Interviewer: What is the target, and where is its binding site?

Designer: It is a bacterial UPF0033 domain-containing protein, or possibly one domain of it. The modelled site is a mostly helical surface with an adjoining loop, mixing hydrophobic and charged side chains. None of these binders has been made or tested, so structures and binding effects alike are predictions.

Interviewer: The target sequence is: MQTLDLTGLKCPLPILRAKKALATLDSGATLTILATDPGAPADFAAFCHHTGHELLQSSEANGVFTLVLKRK

The starting binder, a nanobody, is: QVQLQESGGGLVQPGGSLRLSCAASGFTLDDADMSWVRQAPGEGREWVSDIFAGGFFTFYADSVKGRFTIARDNVKNTLYLLMDSLKSDDTAVYYCARYSDYDYNDDGLEYDHWGQGTQVTVSS

The two are predicted to dock like this:
Amino acid sequence: MQTLDLTGLKCPLPILRAKKALATLDSGATLTILATDPGAPADFAAFCHHTGHELLQSSEANGVFTLVLKRK
Amino acid sequence: QVQLQESGGGLVQPGGSLRLSCAASGFTLDDADMSWVRQAPGEGREWVSDIFAGGFFTFYADSVKGRFTIARDNVKNTLYLLMDSLKSDDTAVYYCARYSDYDYNDDGLEYDHWGQGTQVTVSS
């Protein structure tokens, strides 16, 4: 499991950084994203839908989104 | 060899429109994540818009949302920036740029190729 802290980054950087990180992972591996960009939950949901990765979890606490992605 | 060549800039009045083009060679545009970046006189570079490989994801800076549209023609291997409702603050040299493919050895560089730029001037 790998965690990528993308808090403070604005669109499109969270998606771009996550895309690069996912490319290094084996199929089935998970990546946990921390983000504060308000658009991040929707952006990651759309990203996973179109790429074939899975969005396993999307939650928020104290202004920080936690998104768990699974490499296709 | 990878090359990017911008065109379509010019002088335009406020409220006007322009379409910028970026002809790409040496790689397939649809396989790349691409960006438009501008630089106004005496200022640093300002990110404008991205389109990711496959073309489904597009992103815009707040300063241009609703006015600019990024697009791509995969047959012509050409990237576009459609600029509407231009303002004097949009005056800049506009560059297209290609994001580097993911490479752990790429020390902080986000773009691996830049075009030479095309001047857009919005004068009142």

Numbering is sequential along each chain, with no antibody scheme, and every replacement is in the binder. What does Asp31Glu + Phe57Leu + Tyr99His do?

Designer: Predicted binding is essentially unchanged. The starting nanobody has no reliable placement on the target. In this mutant, Leu57 in CDR2 rests against the target's Ala46, Phe47 and His50, His99 in CDR3 grazes target Leu16, and Glu31 in CDR1 makes no lasting contact. The start remains the parent sequence, the best so far, on which each mutant is built.

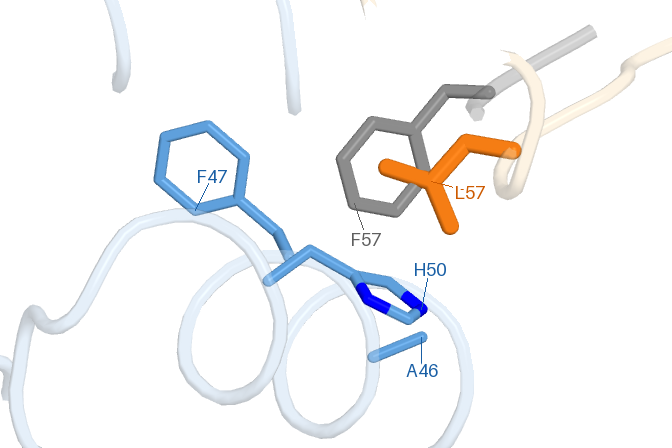
Phe57Leu beside target Ala46, Phe47 and His50, with the old side chain gray, the new one orange and target residues blue. Dashes in these pictures mark polar contacts in a single prediction; a bond that most other predictions lack is treated as absent in the text.

Interviewer: What about Phe52Leu + Phe56Pro + Phe57Met + Tyr104Ile?

Designer: Predicted binding is greatly improved, and this becomes the parent sequence. CDR2 now settles on the helices: Leu52 meets target Leu16, Pro56 meets target His50, and Met57 covers target Ala46 and Phe47. Ile104 in CDR3 has no consistent partner. Smaller nonpolar side chains may fit better than the original aromatic cluster, but no single replacement can take the credit.

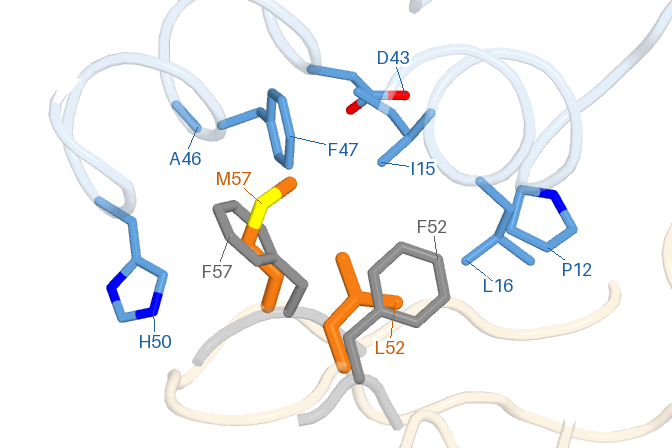
Phe57Met and Phe52Leu with target residues including Leu16, Ala46 and Phe47.

Interviewer: And Phe59Asn, also in CDR2?

Designer: Computed binding goes down sharply. Phe59 lies against the target's Cys11, Pro12 and Ile15, and with asparagine the nanobody can no longer be placed reliably. A small polar amide probably cannot stand in for a ring on this hydrophobic patch.

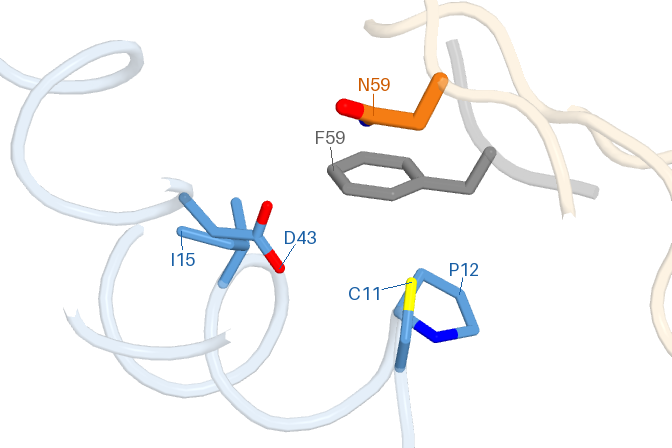
Phe59Asn with target Cys11, Pro12, Ile15 and Asp43.

Interviewer: How does Tyr99Arg in CDR3 fare?

Designer: Predicted binding is improved, and Arg99 is carried forward. Both side chains contact target Leu16, while the binder's Leu109 loses its contact with that residue, so the contacts do not explain the gain.

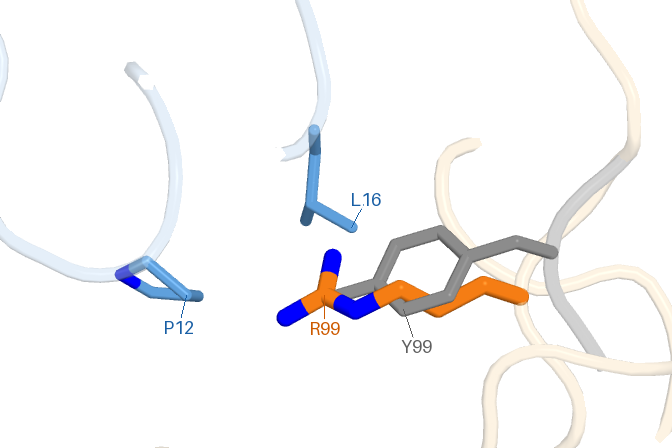
Tyr99Arg with target Pro12 and Leu16.

Interviewer: What comes of Asn105Ser + Asp107Ser + Glu110Asp?

Designer: Computed binding goes up, giving a new parent sequence. None of the old residues holds the target, and of the new ones only Ser105 brushes it, at Leu13 and Arg17. Their neighbours gain more: Ile104 reaches target Leu16, and Asp106 contacts target Leu9 and forms a salt bridge with target Arg17. Together, the replacements may let CDR3 sit more favorably.

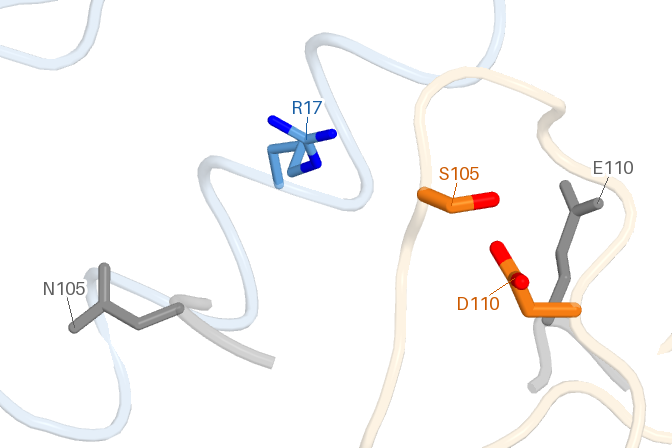
Asn105Ser and Glu110Asp with target Arg17, the old binder overlaid on the new pose.

Interviewer: And Asp50Trp + Asp103Trp + Asp106Tyr?

Designer: Predicted binding is greatly reduced, with no dependable pose. In the parent sequence, Asp50 skims target Pro12 and Leu16, Asp103 skims target Lys20, and Asp106 pairs with target Arg17. Added bulk or lost negative charge could be responsible.

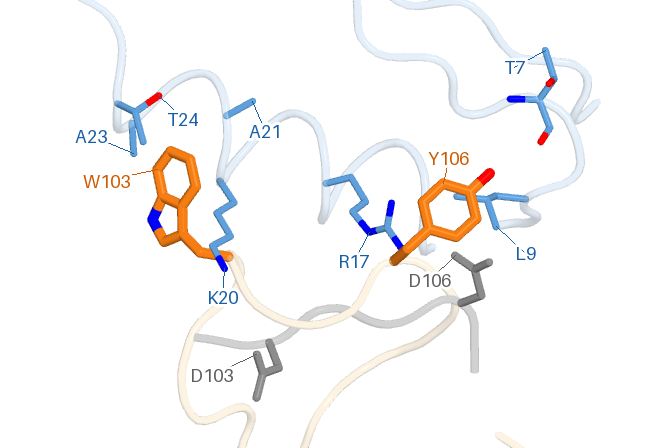
Asp106Tyr and Asp103Trp with target residues including Leu9, Arg17 and Lys20, the mutant overlaid on the earlier pose.

Interviewer: What does Phe59Trp do?

Designer: It leaves predicted binding about unchanged, so Phe59 stays. Tryptophan keeps the contacts with target Cys11, Pro12, Ile15 and Asp43, and adds a hydrogen bond to that aspartate, while contacts elsewhere are both gained and lost. The patch seems to accept either aromatic ring.

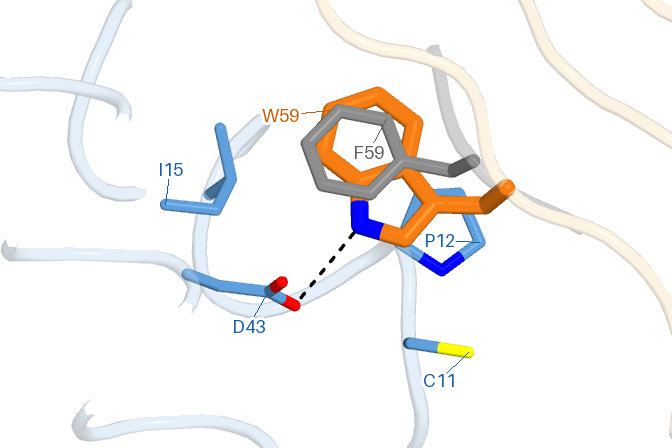
Phe59Trp with target Cys11, Pro12, Ile15 and Asp43.

Interviewer: How about Asp50Arg in CDR2?

Designer: Computed binding goes down steeply, and the pose becomes uncertain. Asp50 only grazes the target's Pro12 and Leu16, but a long, positive side chain may crowd that nonpolar spot or upset the local charge balance.

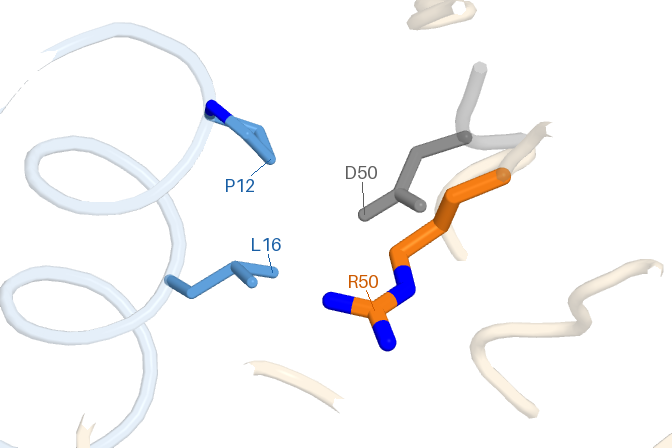
Asp50Arg with target Pro12 and Leu16.

Interviewer: And Pro56Tyr?

Designer: Predicted binding is improved, and Tyr56 joins the parent sequence. Proline touches only target His50. Tyrosine spreads across target Phe47, His50 and Thr51, with a backbone hydrogen bond to that histidine. This broader coverage apparently outweighs Met57 losing target His50 and Phe59 losing target Asp43.

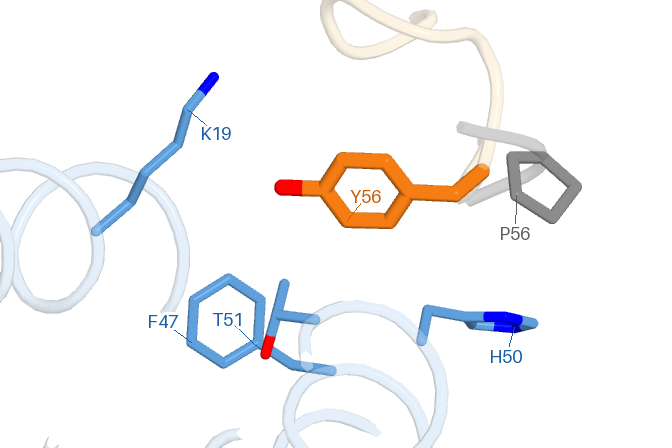
Pro56Tyr with target Lys19, Phe47, His50 and Thr51.

Interviewer: What happens with Tyr56Ile + Asp101Tyr + Ser105Tyr?

Designer: Computed binding goes down. Ile56 keeps its hold on target His50 but misses target Phe47 and Thr51. Tyr101 gains a backbone hydrogen bond to target Lys20, Tyr105 just brushes target Arg17, and Asp106 leaves target Leu9. Losing the ring at position 56 is a plausible cause, though this mutant does not isolate it.

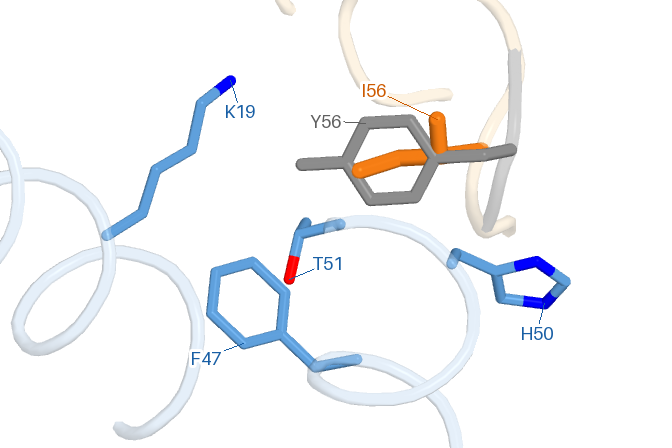
Tyr56Ile with target Lys19, Phe47, His50 and Thr51.

Interviewer: And with Asp33His + Phe59Lys + Asp103Gln?

Designer: Predicted binding is severely reduced, and no clear pose emerges. The mutant removes the acid that pairs with target Lys19, puts a charge where Phe59 covers the hydrophobic patch, and replaces Asp103 beside target Lys20. Given the Phe59Asn result, losing the ring could suffice.

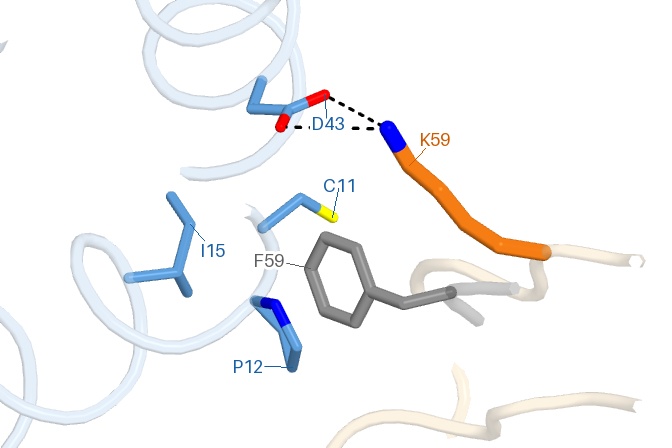
Phe59Lys with target Cys11, Pro12, Ile15 and Asp43.

Interviewer: What about Tyr56Phe + Arg99His + Ile104Tyr + Ser105Tyr?

Designer: Computed binding goes down a long way. Phe56 covers the same residues as tyrosine but lacks the backbone hydrogen bond. His99 still meets target Leu16, and Tyr105 leans on target Arg17. However, position 104 lets go of the target's Leu16, Arg17 and Lys20, and Asp106 loses both target Leu9 and its salt bridge. CDR3 appears to shift unfavorably, despite new contacts such as Leu109 against target Leu13.

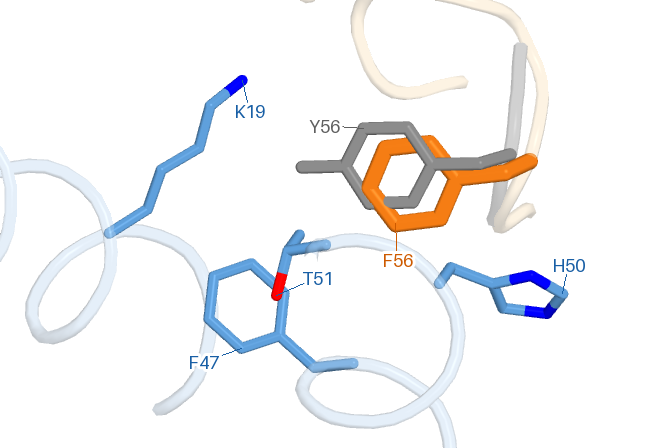
Tyr56Phe with target Lys19, Phe47, His50 and Thr51.

Interviewer: How does Asp33Asn in CDR1 fare?

Designer: Predicted binding is reduced. The salt bridge to target Lys19 becomes a hydrogen bond. Since asparagine is nearly the same size as aspartate, the negative charge is probably what matters.

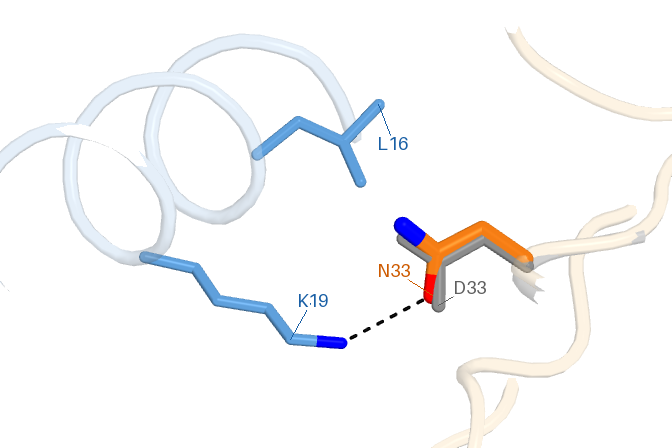
Asp33Asn with target Leu16 and Lys19.

Interviewer: And Asp33Glu + Ile104Trp + Asp106Gln?

Designer: Predicted binding is roughly unchanged, and the parent sequence stays. Glu33 preserves the salt bridge to target Lys19 and adds contact with target Leu16. Trp104 merely skims target Arg17, while Gln106 keeps target Leu9 but gives up its salt bridge. Either those CDR3 contacts are dispensable or gains elsewhere offset them.

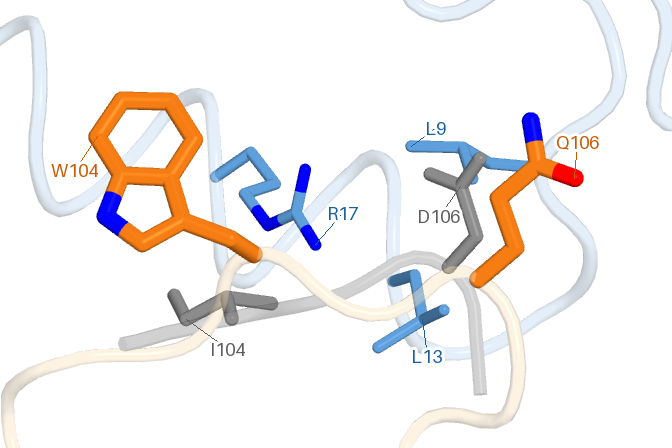
Ile104Trp and Asp106Gln with target Leu9, Leu13 and Arg17, the old binder overlaid on the new pose.

Interviewer: What does Arg99Trp do?

Designer: Computed binding goes down sharply. Tryptophan touches target Leu13 as well as Leu16, and the binder's Asp33, Asp50 and Leu52 gain contacts. But Ile104 loses target Leu16 and its backbone hydrogen bond to target Arg17, and Asp106 leaves target Leu9. The broad, rigid ring may displace CDR3 where flexible arginine fits.

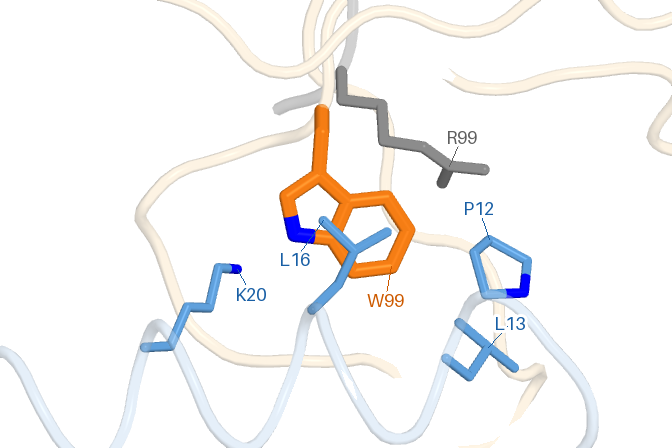
Arg99Trp with target Pro12, Leu13, Leu16 and Lys20.

Interviewer: And Tyr56Asp?

Designer: Predicted binding is greatly reduced. Coverage of the target's Phe47, His50 and Thr51 shrinks to a glancing touch on the histidine, without the backbone hydrogen bond. A short, charged side chain seems poorly suited to this partly aromatic surface.

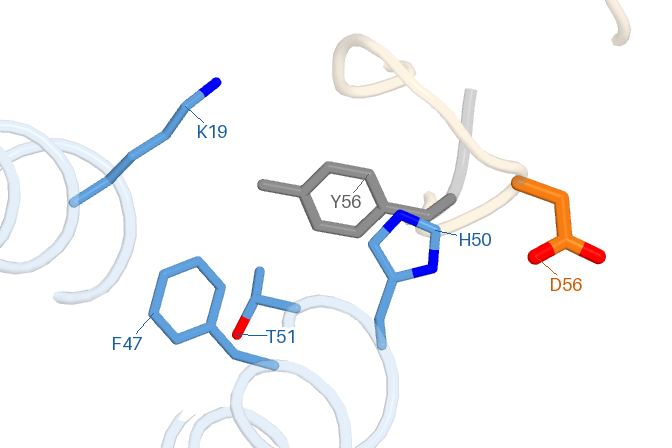
Tyr56Asp with target Lys19, Phe47, His50 and Thr51.

Interviewer: How about Ile104Thr?

Designer: Predicted binding is about unchanged, so Ile104 stays. Isoleucine lies against target Leu16, Arg17 and Lys20, with a backbone hydrogen bond to the arginine, whereas threonine only grazes that arginine. Those contacts therefore seem to contribute little.

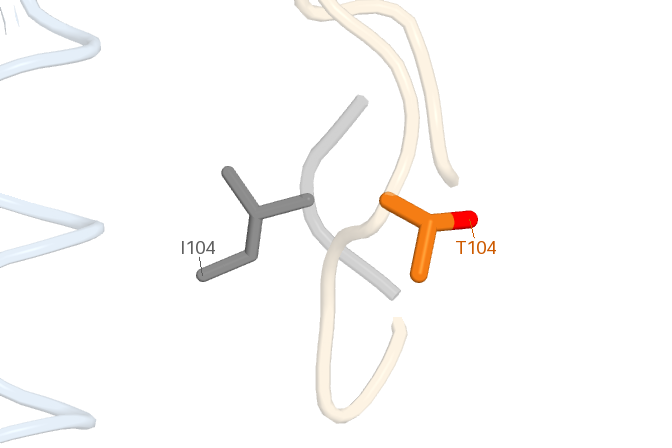
Ile104Thr, the old binder overlaid on the new pose, with no target residue near enough to draw.

Interviewer: What comes of Met57Arg + Asp101Tyr + Asp106Ile?

Designer: Computed binding goes down heavily. Arg57 trades methionine's packing against target Asp43, Ala46 and Phe47 for a salt bridge to that aspartate. Next door, Tyr56 gains target Ala46 but loses target Thr51 and its backbone hydrogen bond. Tyr101 rests on target Lys20, and Ile106 keeps target Leu9 but cannot pair with target Arg17. Disturbed CDR2 packing may be the main cost, but the effects cannot be separated.

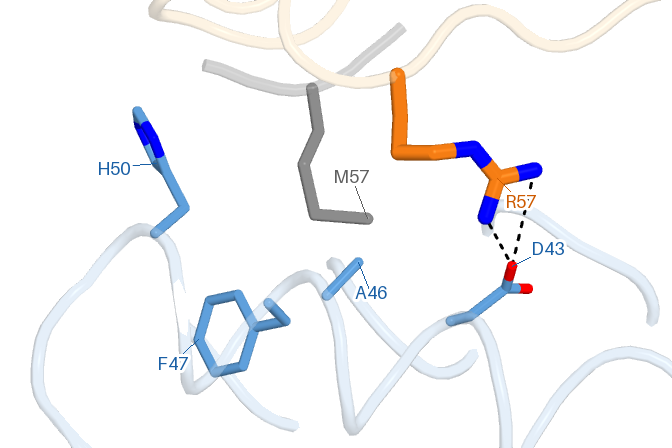
Met57Arg with target Asp43, Ala46, Phe47 and His50.

Interviewer: Which design is best overall?

Designer: The parent sequence established by Pro56Tyr. Relative to the start, it carries Phe52Leu + Phe56Tyr + Phe57Met + Tyr99Arg + Tyr104Ile + Asn105Ser + Asp107Ser + Glu110Asp. Its predicted binding is greatly improved, and its interface is modelled with confidence.

Its sequence is: QVQLQESGGGLVQPGGSLRLSCAASGFTLDDADMSWVRQAPGEGREWVSDILAGGYMTFYADSVKGRFTIARDNVKNTLYLLMDSLKSDDTAVYYCARRSDYDISDSGLDYDHWGQGTQVTVSS

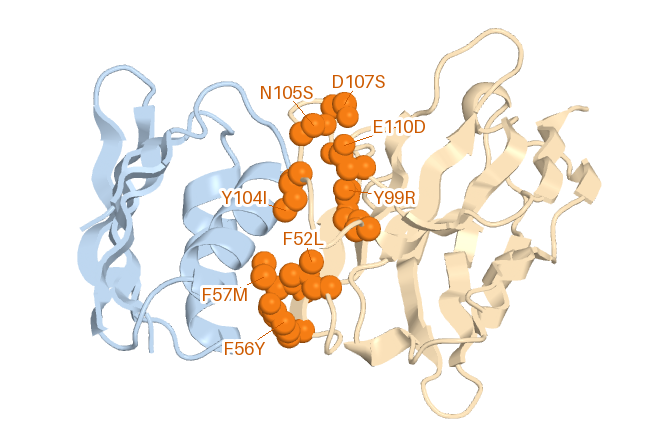
The whole final complex, with the target pale blue, the binder pale orange and side chains that differ from the start as orange spheres.

Interviewer: So what does this target want from a binder?

Designer: The predictions favor a hydrophobic CDR2 face. That means phenylalanine or tryptophan at position 59 over target Cys11, Pro12 and Ile15, a patch that framework Trp47 also touches, and tyrosine at 56 across target Phe47, His50 and Thr51. Met57 covers target Ala46 and Phe47 between them, though its own contribution is never isolated.

Around that face, they favor an acid at binder position 33 for target Lys19, and arginine over tyrosine or tryptophan at 99, beside target Leu16. In CDR3, Ser105, Ser107 and Asp110 are favored as a group. Tyr102 makes a backbone hydrogen bond to target Lys20, and Asp106 pairs with target Arg17, though neither is shown to be essential. Position 104 tolerates threonine.

They argue against small polar or charged residues at binder positions 56 and 59, a neutral residue at 33, bulky replacements for Asp50 and tryptophan at 99. An added hydrogen bond or salt bridge does not guarantee better predicted binding, especially when existing packing is lost.